Side-chain replacements in a minibinder against a nuclear transport factor 2 family protein

The target was a nuclear transport factor 2 family protein from Cytophagales.

Target sequence: MSTLEEIQLVEQRLREAMLGSNIEELDALLSDELLVTGPDGKLVGKADDLAAHRTGIVRIESMVPQETIIKILPETAVVFALMAMQGFIQDQAFAGLYRYTRVWSRQTGNWQIVAAHISPAT

Starting sequence of the 70-residue binder: SPPPTPEQARRLRQAARFLRREERALRRLDREAAENGEAGTEAARRRRAELVAAAEFYFFFLFGDLFRDQ

Here is the predicted structure of the unmutated complex.
Amino acid sequence: MSTLEEIQLVEQRLREAMLGSNIEELDALLSDELLVTGPDGKLVGKADDLAAHRTGIVRIESMVPQETIIKILPETAVVFALMAMQGFIQDQAFAGLYRYTRVWSRQTGNWQIVAAHISPAT
Amino acid sequence: SPPPTPEQARRLRQAARFLRREERALRRLDREAAENGEAGTEAARRRRAELVAAAEFYFFFLFGDLFRDQ
Repeated sequence: MSTLEEIQLVEQRLREAMLGSNIEELDALLSDELLVTGPDGKLVGKADDLAAHRTGIVRIESMVPQETIIKILPETAVVFALMAMQGFIQDQAFAGLYRYTRVWSRQTGNWQIVAAHISPAT
Repeated sequence: SPPPTPEQARRLRQAARFLRREERALRRLDREAAENGEAGTEAARRRRAELVAAAEFYFFFLFGDLFRDQ
């Protein structure tokens, strides 16, 4: 399996884990050192991200990729994804287009996300 | 400053509901900790801090533009 195909598979696993709020899969796909930058410039870590799913703050009902660019580097991949998403945040409906940048690393032997940025695309 | 537009007013009400729901979620977390004999422990404090950080992140994700100079 090519590195590109491996990244496509872990991206699909991530989408399925987010849609199902599957804590065990998210724990496996996220580095313990993960930092995520939000649209206000604030950083959250893996534990904060897992807590959002565990507590039900975020419930994503659909994620439809609109555009995906994957750049393969040594032991690293950078994904730029434009996602049409809808769901609920704190029980309030949301829907829109969101730009993700994710950095995948396999230095530990498995692909894990080590950095990400999320913002509304509009 | 001018009054909010109807859409801005609707979004401000949604932001207020978000904050009230966060407060309720924190009270639930505190109740569960007390019921489990964990009130005041480091583990209970950590779970609380994680909820606050996640809620703050998503608050600005949804409503940040209402509070920024554009």

Every structure and effect on binding reported here came from computation rather than experiment.

The first variant carried p.Phe60Tyr in the binder's second helix, where Phe60 lay against target Asp40. It ranked level with the starting design, which remained the baseline. The complex could not be modelled reliably, so the role of the added hydroxyl was unclear.

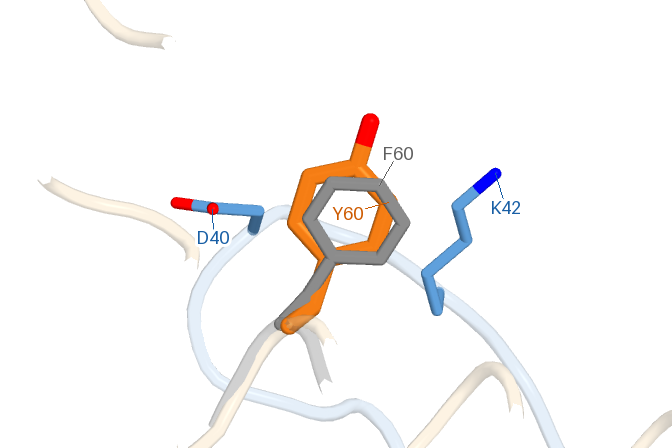
The p.Phe60Tyr site, with the old side chain in gray, the new one in orange, and target Asp40 and Lys42 in blue. Dashes in these pictures mark polar contacts in a single prediction; the text counts only contacts that most of the models share.

In the first helix, p.Gln14Glu replaced a residue whose backbone formed a hydrogen bond with target Gln92. The predicted effect was neutral. Glu14 only grazed Gln92, but binder Arg21 gained a hydrogen bond to that residue, which may have compensated.

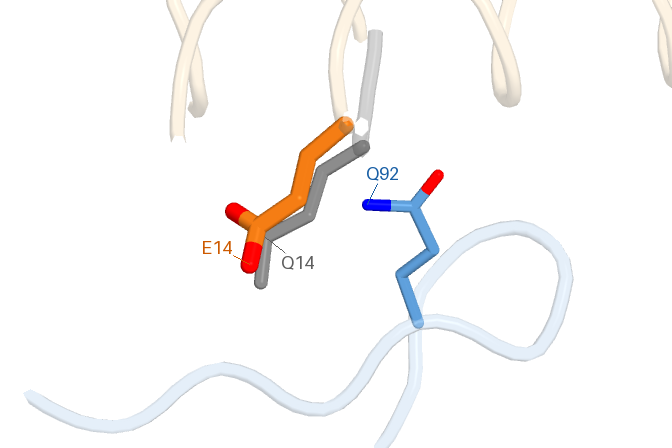
Replacement p.Gln14Glu beside target Gln92.

The same glutamine, with its backbone bond to target Gln92, was exchanged for a shorter, branched residue in p.Gln14Thr. The ranking was essentially unchanged. No dependable structure showed whether the bond survived.

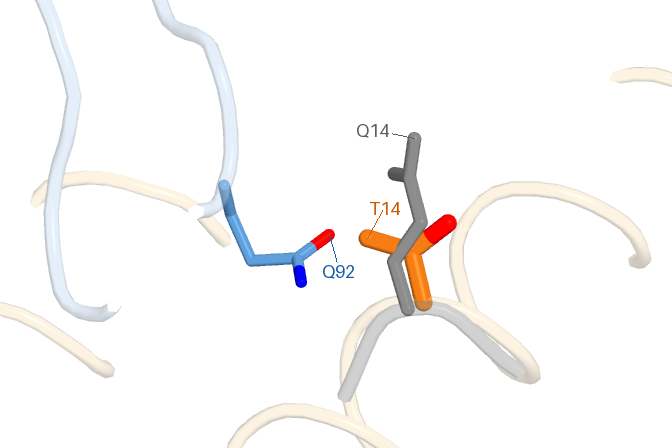
Replacement p.Gln14Thr beside target Gln92.

One helical turn further along, p.Arg17Lys altered a residue in marginal contact with target Gln92. This variant was expected to bind about as well as the baseline. Lysine kept both the positive charge and the faint contact, suggesting that the guanidinium group had contributed little.

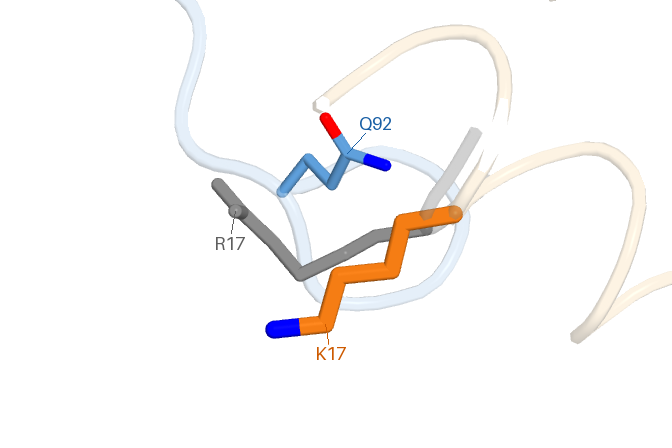
The p.Arg17Lys site with target Gln92.

Replacement p.Glu22Leu removed a negative charge from a first-helix position that scarcely reached target Gln90. It ranked neither higher nor lower. Leu22 was similarly peripheral, and probably too far from the target for its hydrophobic surface to matter.

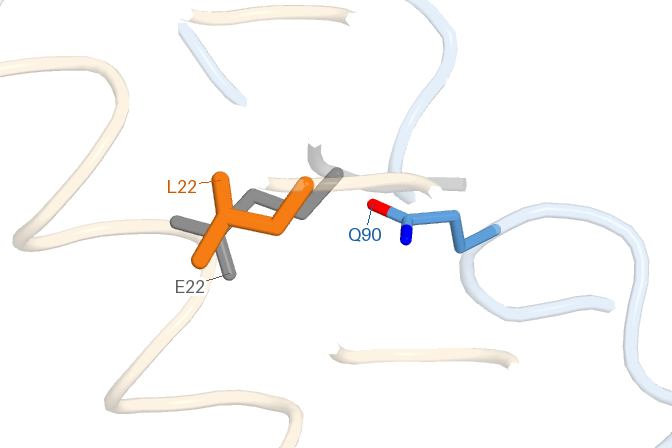
Replacement p.Glu22Leu near target Gln90.

In the second helix, p.Phe57Pro replaced a ring that rested on the target's strand residues Val36, Gly38, Val44 and Ile118. The variant ranked worse. Its placement on the target was uncertain, but proline could hardly cover the same hydrophobic patch and, lacking an amide hydrogen, may also have disturbed the helix.

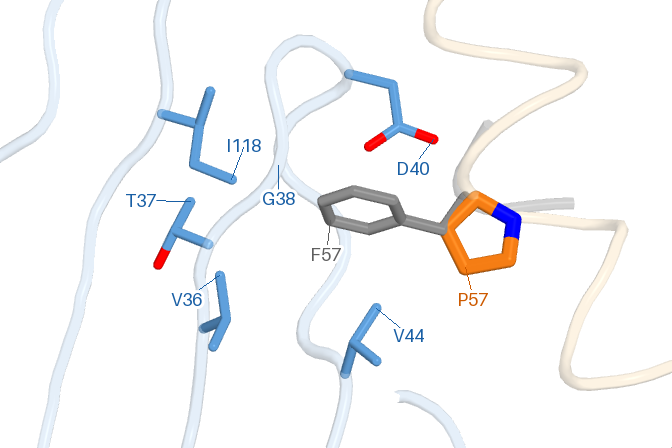
The p.Phe57Pro site with target Val36, Gly38, Val44 and Ile118.

The neighbouring replacement, p.Tyr58Met, concerned a tyrosine in contact with target Val58 and Ile89. Its predicted effect was negative. The new contacts could not be established, although a slender, flexible methionine might fill the space beside these loop residues less well than an aromatic ring.

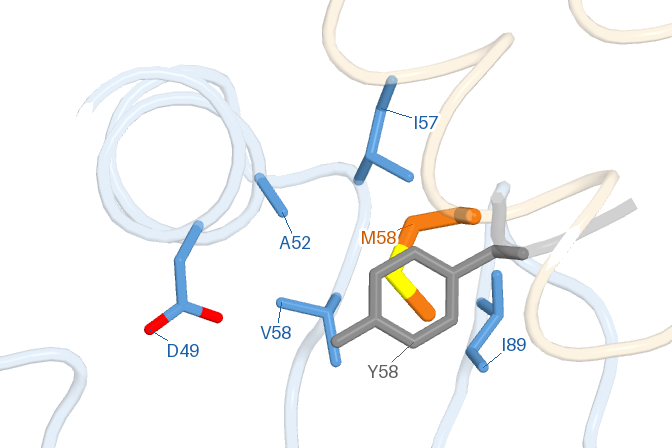
Replacement p.Tyr58Met among target Ala52, Ile57, Val58 and Ile89.

With p.Phe18His, a smaller and more polar ring took the place of a first-helix phenylalanine that touched target Ile89 and Gln90. This variant was expected to be a weaker binder. No trustworthy arrangement emerged, so a poor match between histidine and the nonpolar Ile89 remained only a plausible explanation.

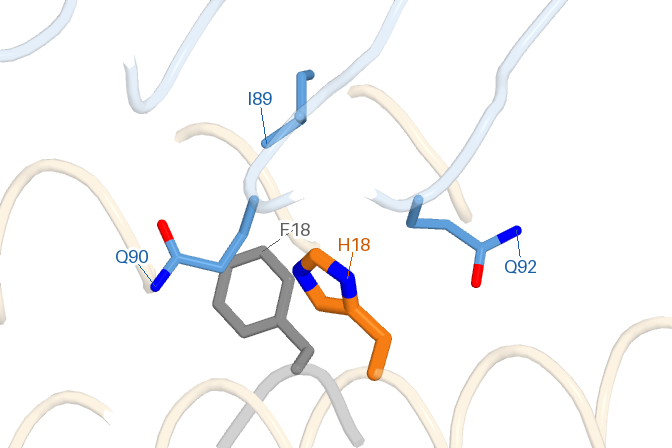
The p.Phe18His site with target Ile89, Gln90 and Gln92.

Replacement p.Leu62Trp enlarged a second-helix side chain that sat against target Ile89 and Phe94. It ranked lower, and the starting design was still the baseline. The model gave no reliable contacts, but the indole may have been too bulky for a space that accommodated leucine.

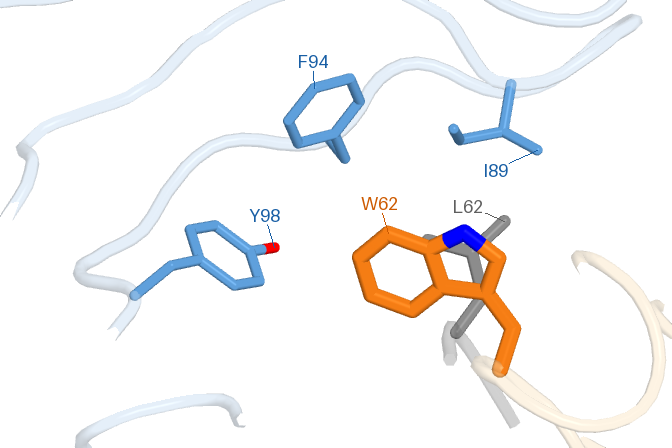
Replacement p.Leu62Trp beside target Ile89, Phe94 and Tyr98.

In p.Gln14Ala, the residue whose backbone bonded to target Gln92 had its side chain cut to a methyl group. No appreciable change in binding was predicted. Alanine preserved the backbone bond, and the similar results with glutamate and threonine suggested that side-chain identity mattered little here.

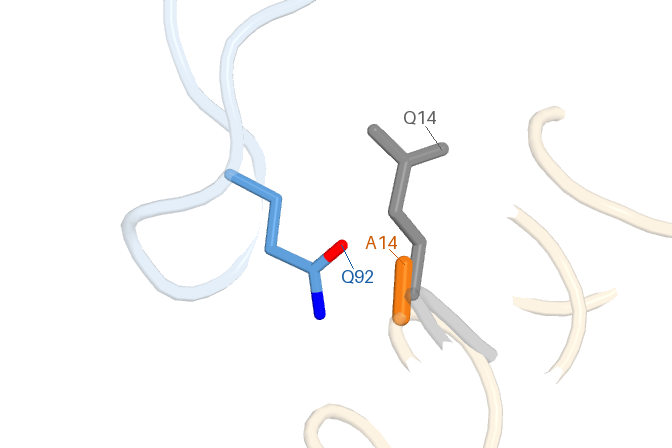
The p.Gln14Ala site with target Gln92.

Replacement p.Phe61Leu exchanged a second-helix ring, in contact with target Pro39, Ile89, Tyr98 and Ile118, for a smaller aliphatic group. The variant ranked better and became the baseline. Leu61 retained target Pro39, Tyr98 and Ile118, left Ile89 and reached Ser119. Elsewhere, binder Phe57 gained contact with target Pro39, while binder Ala53 lost its packing against target Asp48. The branched side chain probably fitted the target's strands more comfortably, allowing the helix to settle a little differently.

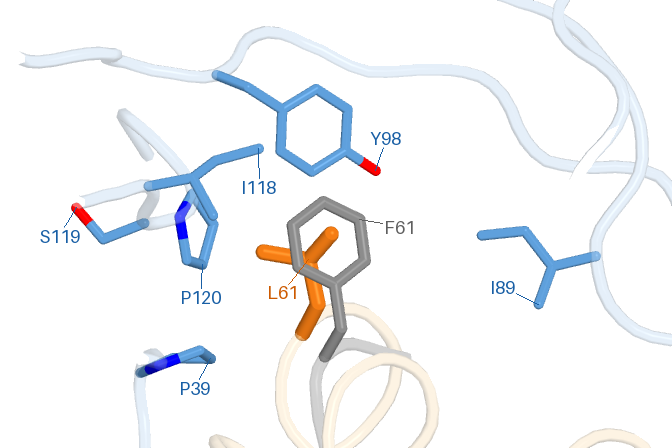
Replacement p.Phe61Leu among target Pro39, Ile89, Tyr98, Ile118, Ser119 and Pro120.

On this background, p.Arg21Leu replaced a first-helix arginine that leaned against target Gln90. The predicted effect was neutral, and arginine was kept. Leu21 made the same contact, suggesting that an aliphatic chain sufficed for it. Binder Leu61 reached target Pro120, binder Ala53 regained target Asp48, and binder Glu56 no longer lay close to the like-charged target Asp40. However, binder Phe18 lost target Ile89, and these shifts may have cancelled out.

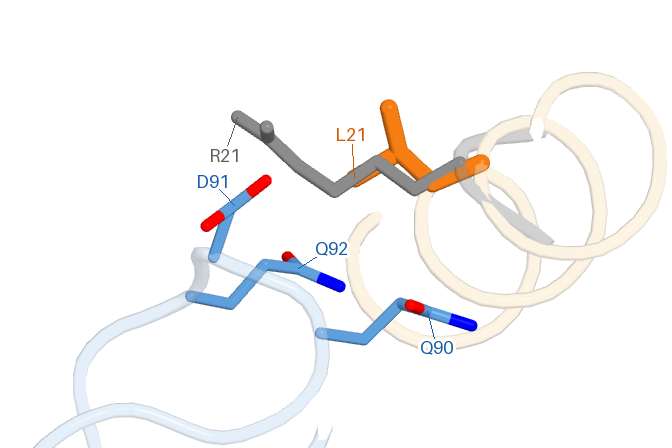
The p.Arg21Leu site with target Gln90, Asp91 and Gln92.

Replacement p.Phe57Asn put a small amide in place of the ring that now covered target Val36, Gly38, Pro39, Val44 and Ile118. It ranked far worse than the baseline. Its binding geometry was unresolved, but together with the proline variant it suggested that this patch needed a large nonpolar partner. Glycine leaves a strand's backbone open to a flat ring, whereas an amide buried there could lose its water without finding new hydrogen bonds.

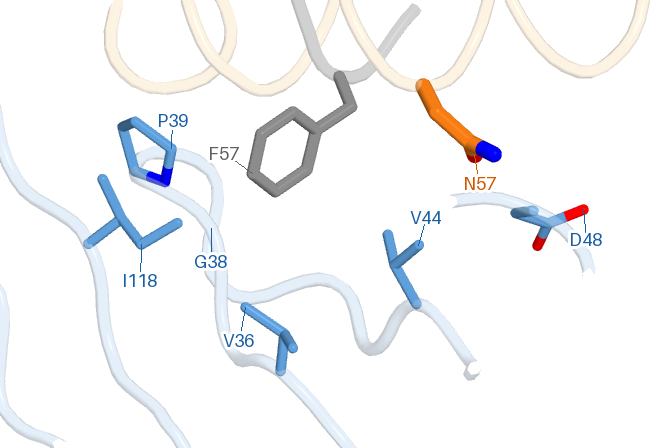
Replacement p.Phe57Asn with target Val36, Gly38, Pro39, Val44 and Ile118.

One turn earlier in the second helix, p.Ala53Asn lengthened a residue that only brushed target Asp48. The predicted effect was positive, and the replacement joined p.Phe61Leu in the baseline. Asn53 lay against Asp48 and formed a hydrogen bond with it. Binder Leu61 also gained target Pro120, although binder Glu50 lost target Ala51. The likely benefit was an amide long enough to offer a hydrogen-bond donor to this acidic residue of the target's helix.

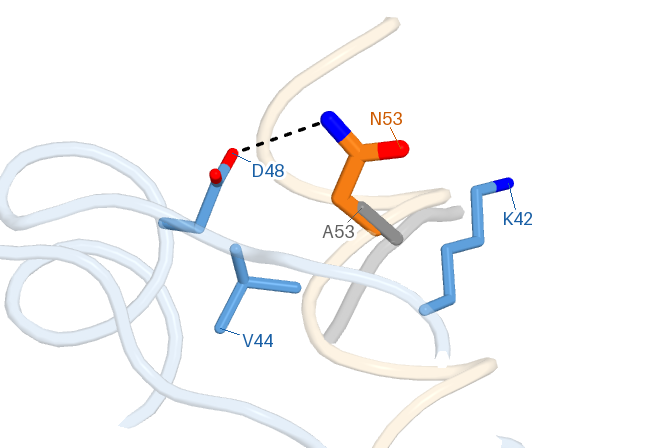
The p.Ala53Asn site with target Lys42, Val44 and Asp48.

In p.Glu56Trp, the original second-helix residue had mixed surroundings, forming a salt bridge with target Lys42 while lying near the negative charge of target Asp40. The variant was expected to be a weaker binder and was not carried forward. Trp56 found no stable partner on the target. Losing the salt bridge apparently outweighed both the relief of repulsion and two gains elsewhere: a hydrogen bond between binder Glu22 and target Gln90, and contact between binder Leu51 and target Ile57.

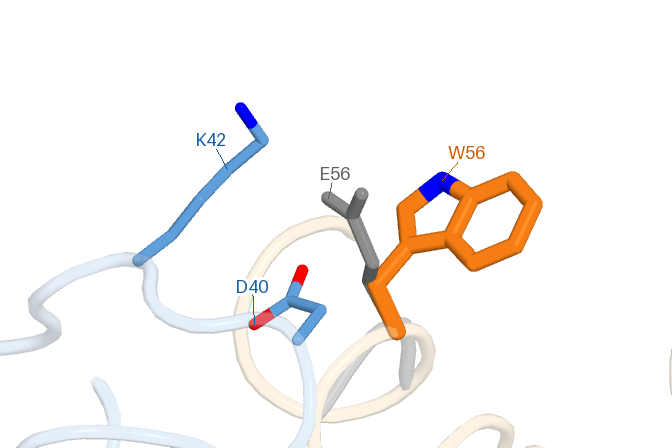
Replacement p.Glu56Trp beside target Asp40 and Lys42.

Replacement p.Ala25Gln introduced a longer, polar side chain at a first-helix position with no consistent target contact. It ranked higher and was retained. Gln25 formed hydrogen bonds with the backbone of target Thr55 and with target Gln90. In addition, binder Leu51 and Tyr58 came against target Ile57, and binder Gln14 against target Gln92. Glutamine's reach probably let it bridge two separate segments of the target, which may have steadied the surrounding packing.

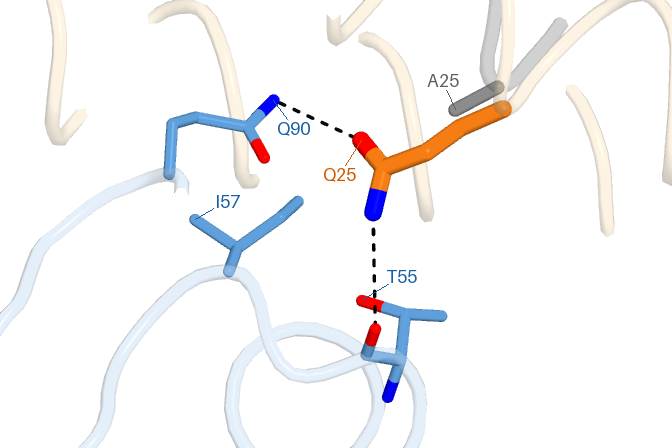
The p.Ala25Gln site with target Thr55, Ile57 and Gln90.

The best design overall combined p.Phe61Leu, p.Ala53Asn and p.Ala25Gln. It ranked far better than the starting design, and its interface was predicted with confidence.

Final sequence: SPPPTPEQARRLRQAARFLRREERQLRRLDREAAENGEAGTEAARRRRAELVNAAEFYFFLLFGDLFRDQ

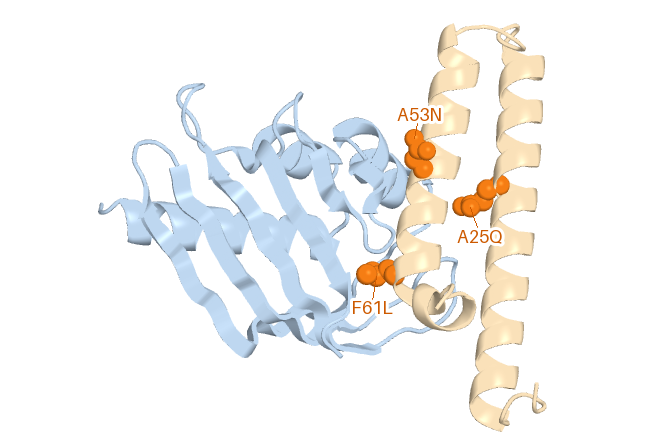
The whole final complex, with the target in pale blue, the binder in pale orange, and the side chains introduced by p.Ala25Gln, p.Ala53Asn and p.Phe61Leu as orange spheres.

Taken together, the predictions favored a binder whose second helix presented a closely fitted hydrophobic face. Its clearest anchor was Phe57, over target Val36, Gly38, Pro39, Val44 and Ile118. Around target Ile89, the binder fared better with tyrosine than methionine at position 58, and with phenylalanine than histidine at position 18 of the first helix. More bulk was not always an advantage, since leucine outranked phenylalanine at binder position 61 and tryptophan at 62.

Around this core, the predictions favored polar side chains within reach of a specific partner: binder Asn53 for target Asp48, binder Glu56 for target Lys42, and binder Gln25 for target Thr55 and Gln90. Binder positions 14, 17, 21, 22 and 60 tolerated the replacements tried but gained nothing from them. The changes to avoid were proline or a small polar residue at binder position 57, a more polar ring at 18, loss of the ring at 58, and tryptophan in place of Leu62 or the salt-bridging Glu56.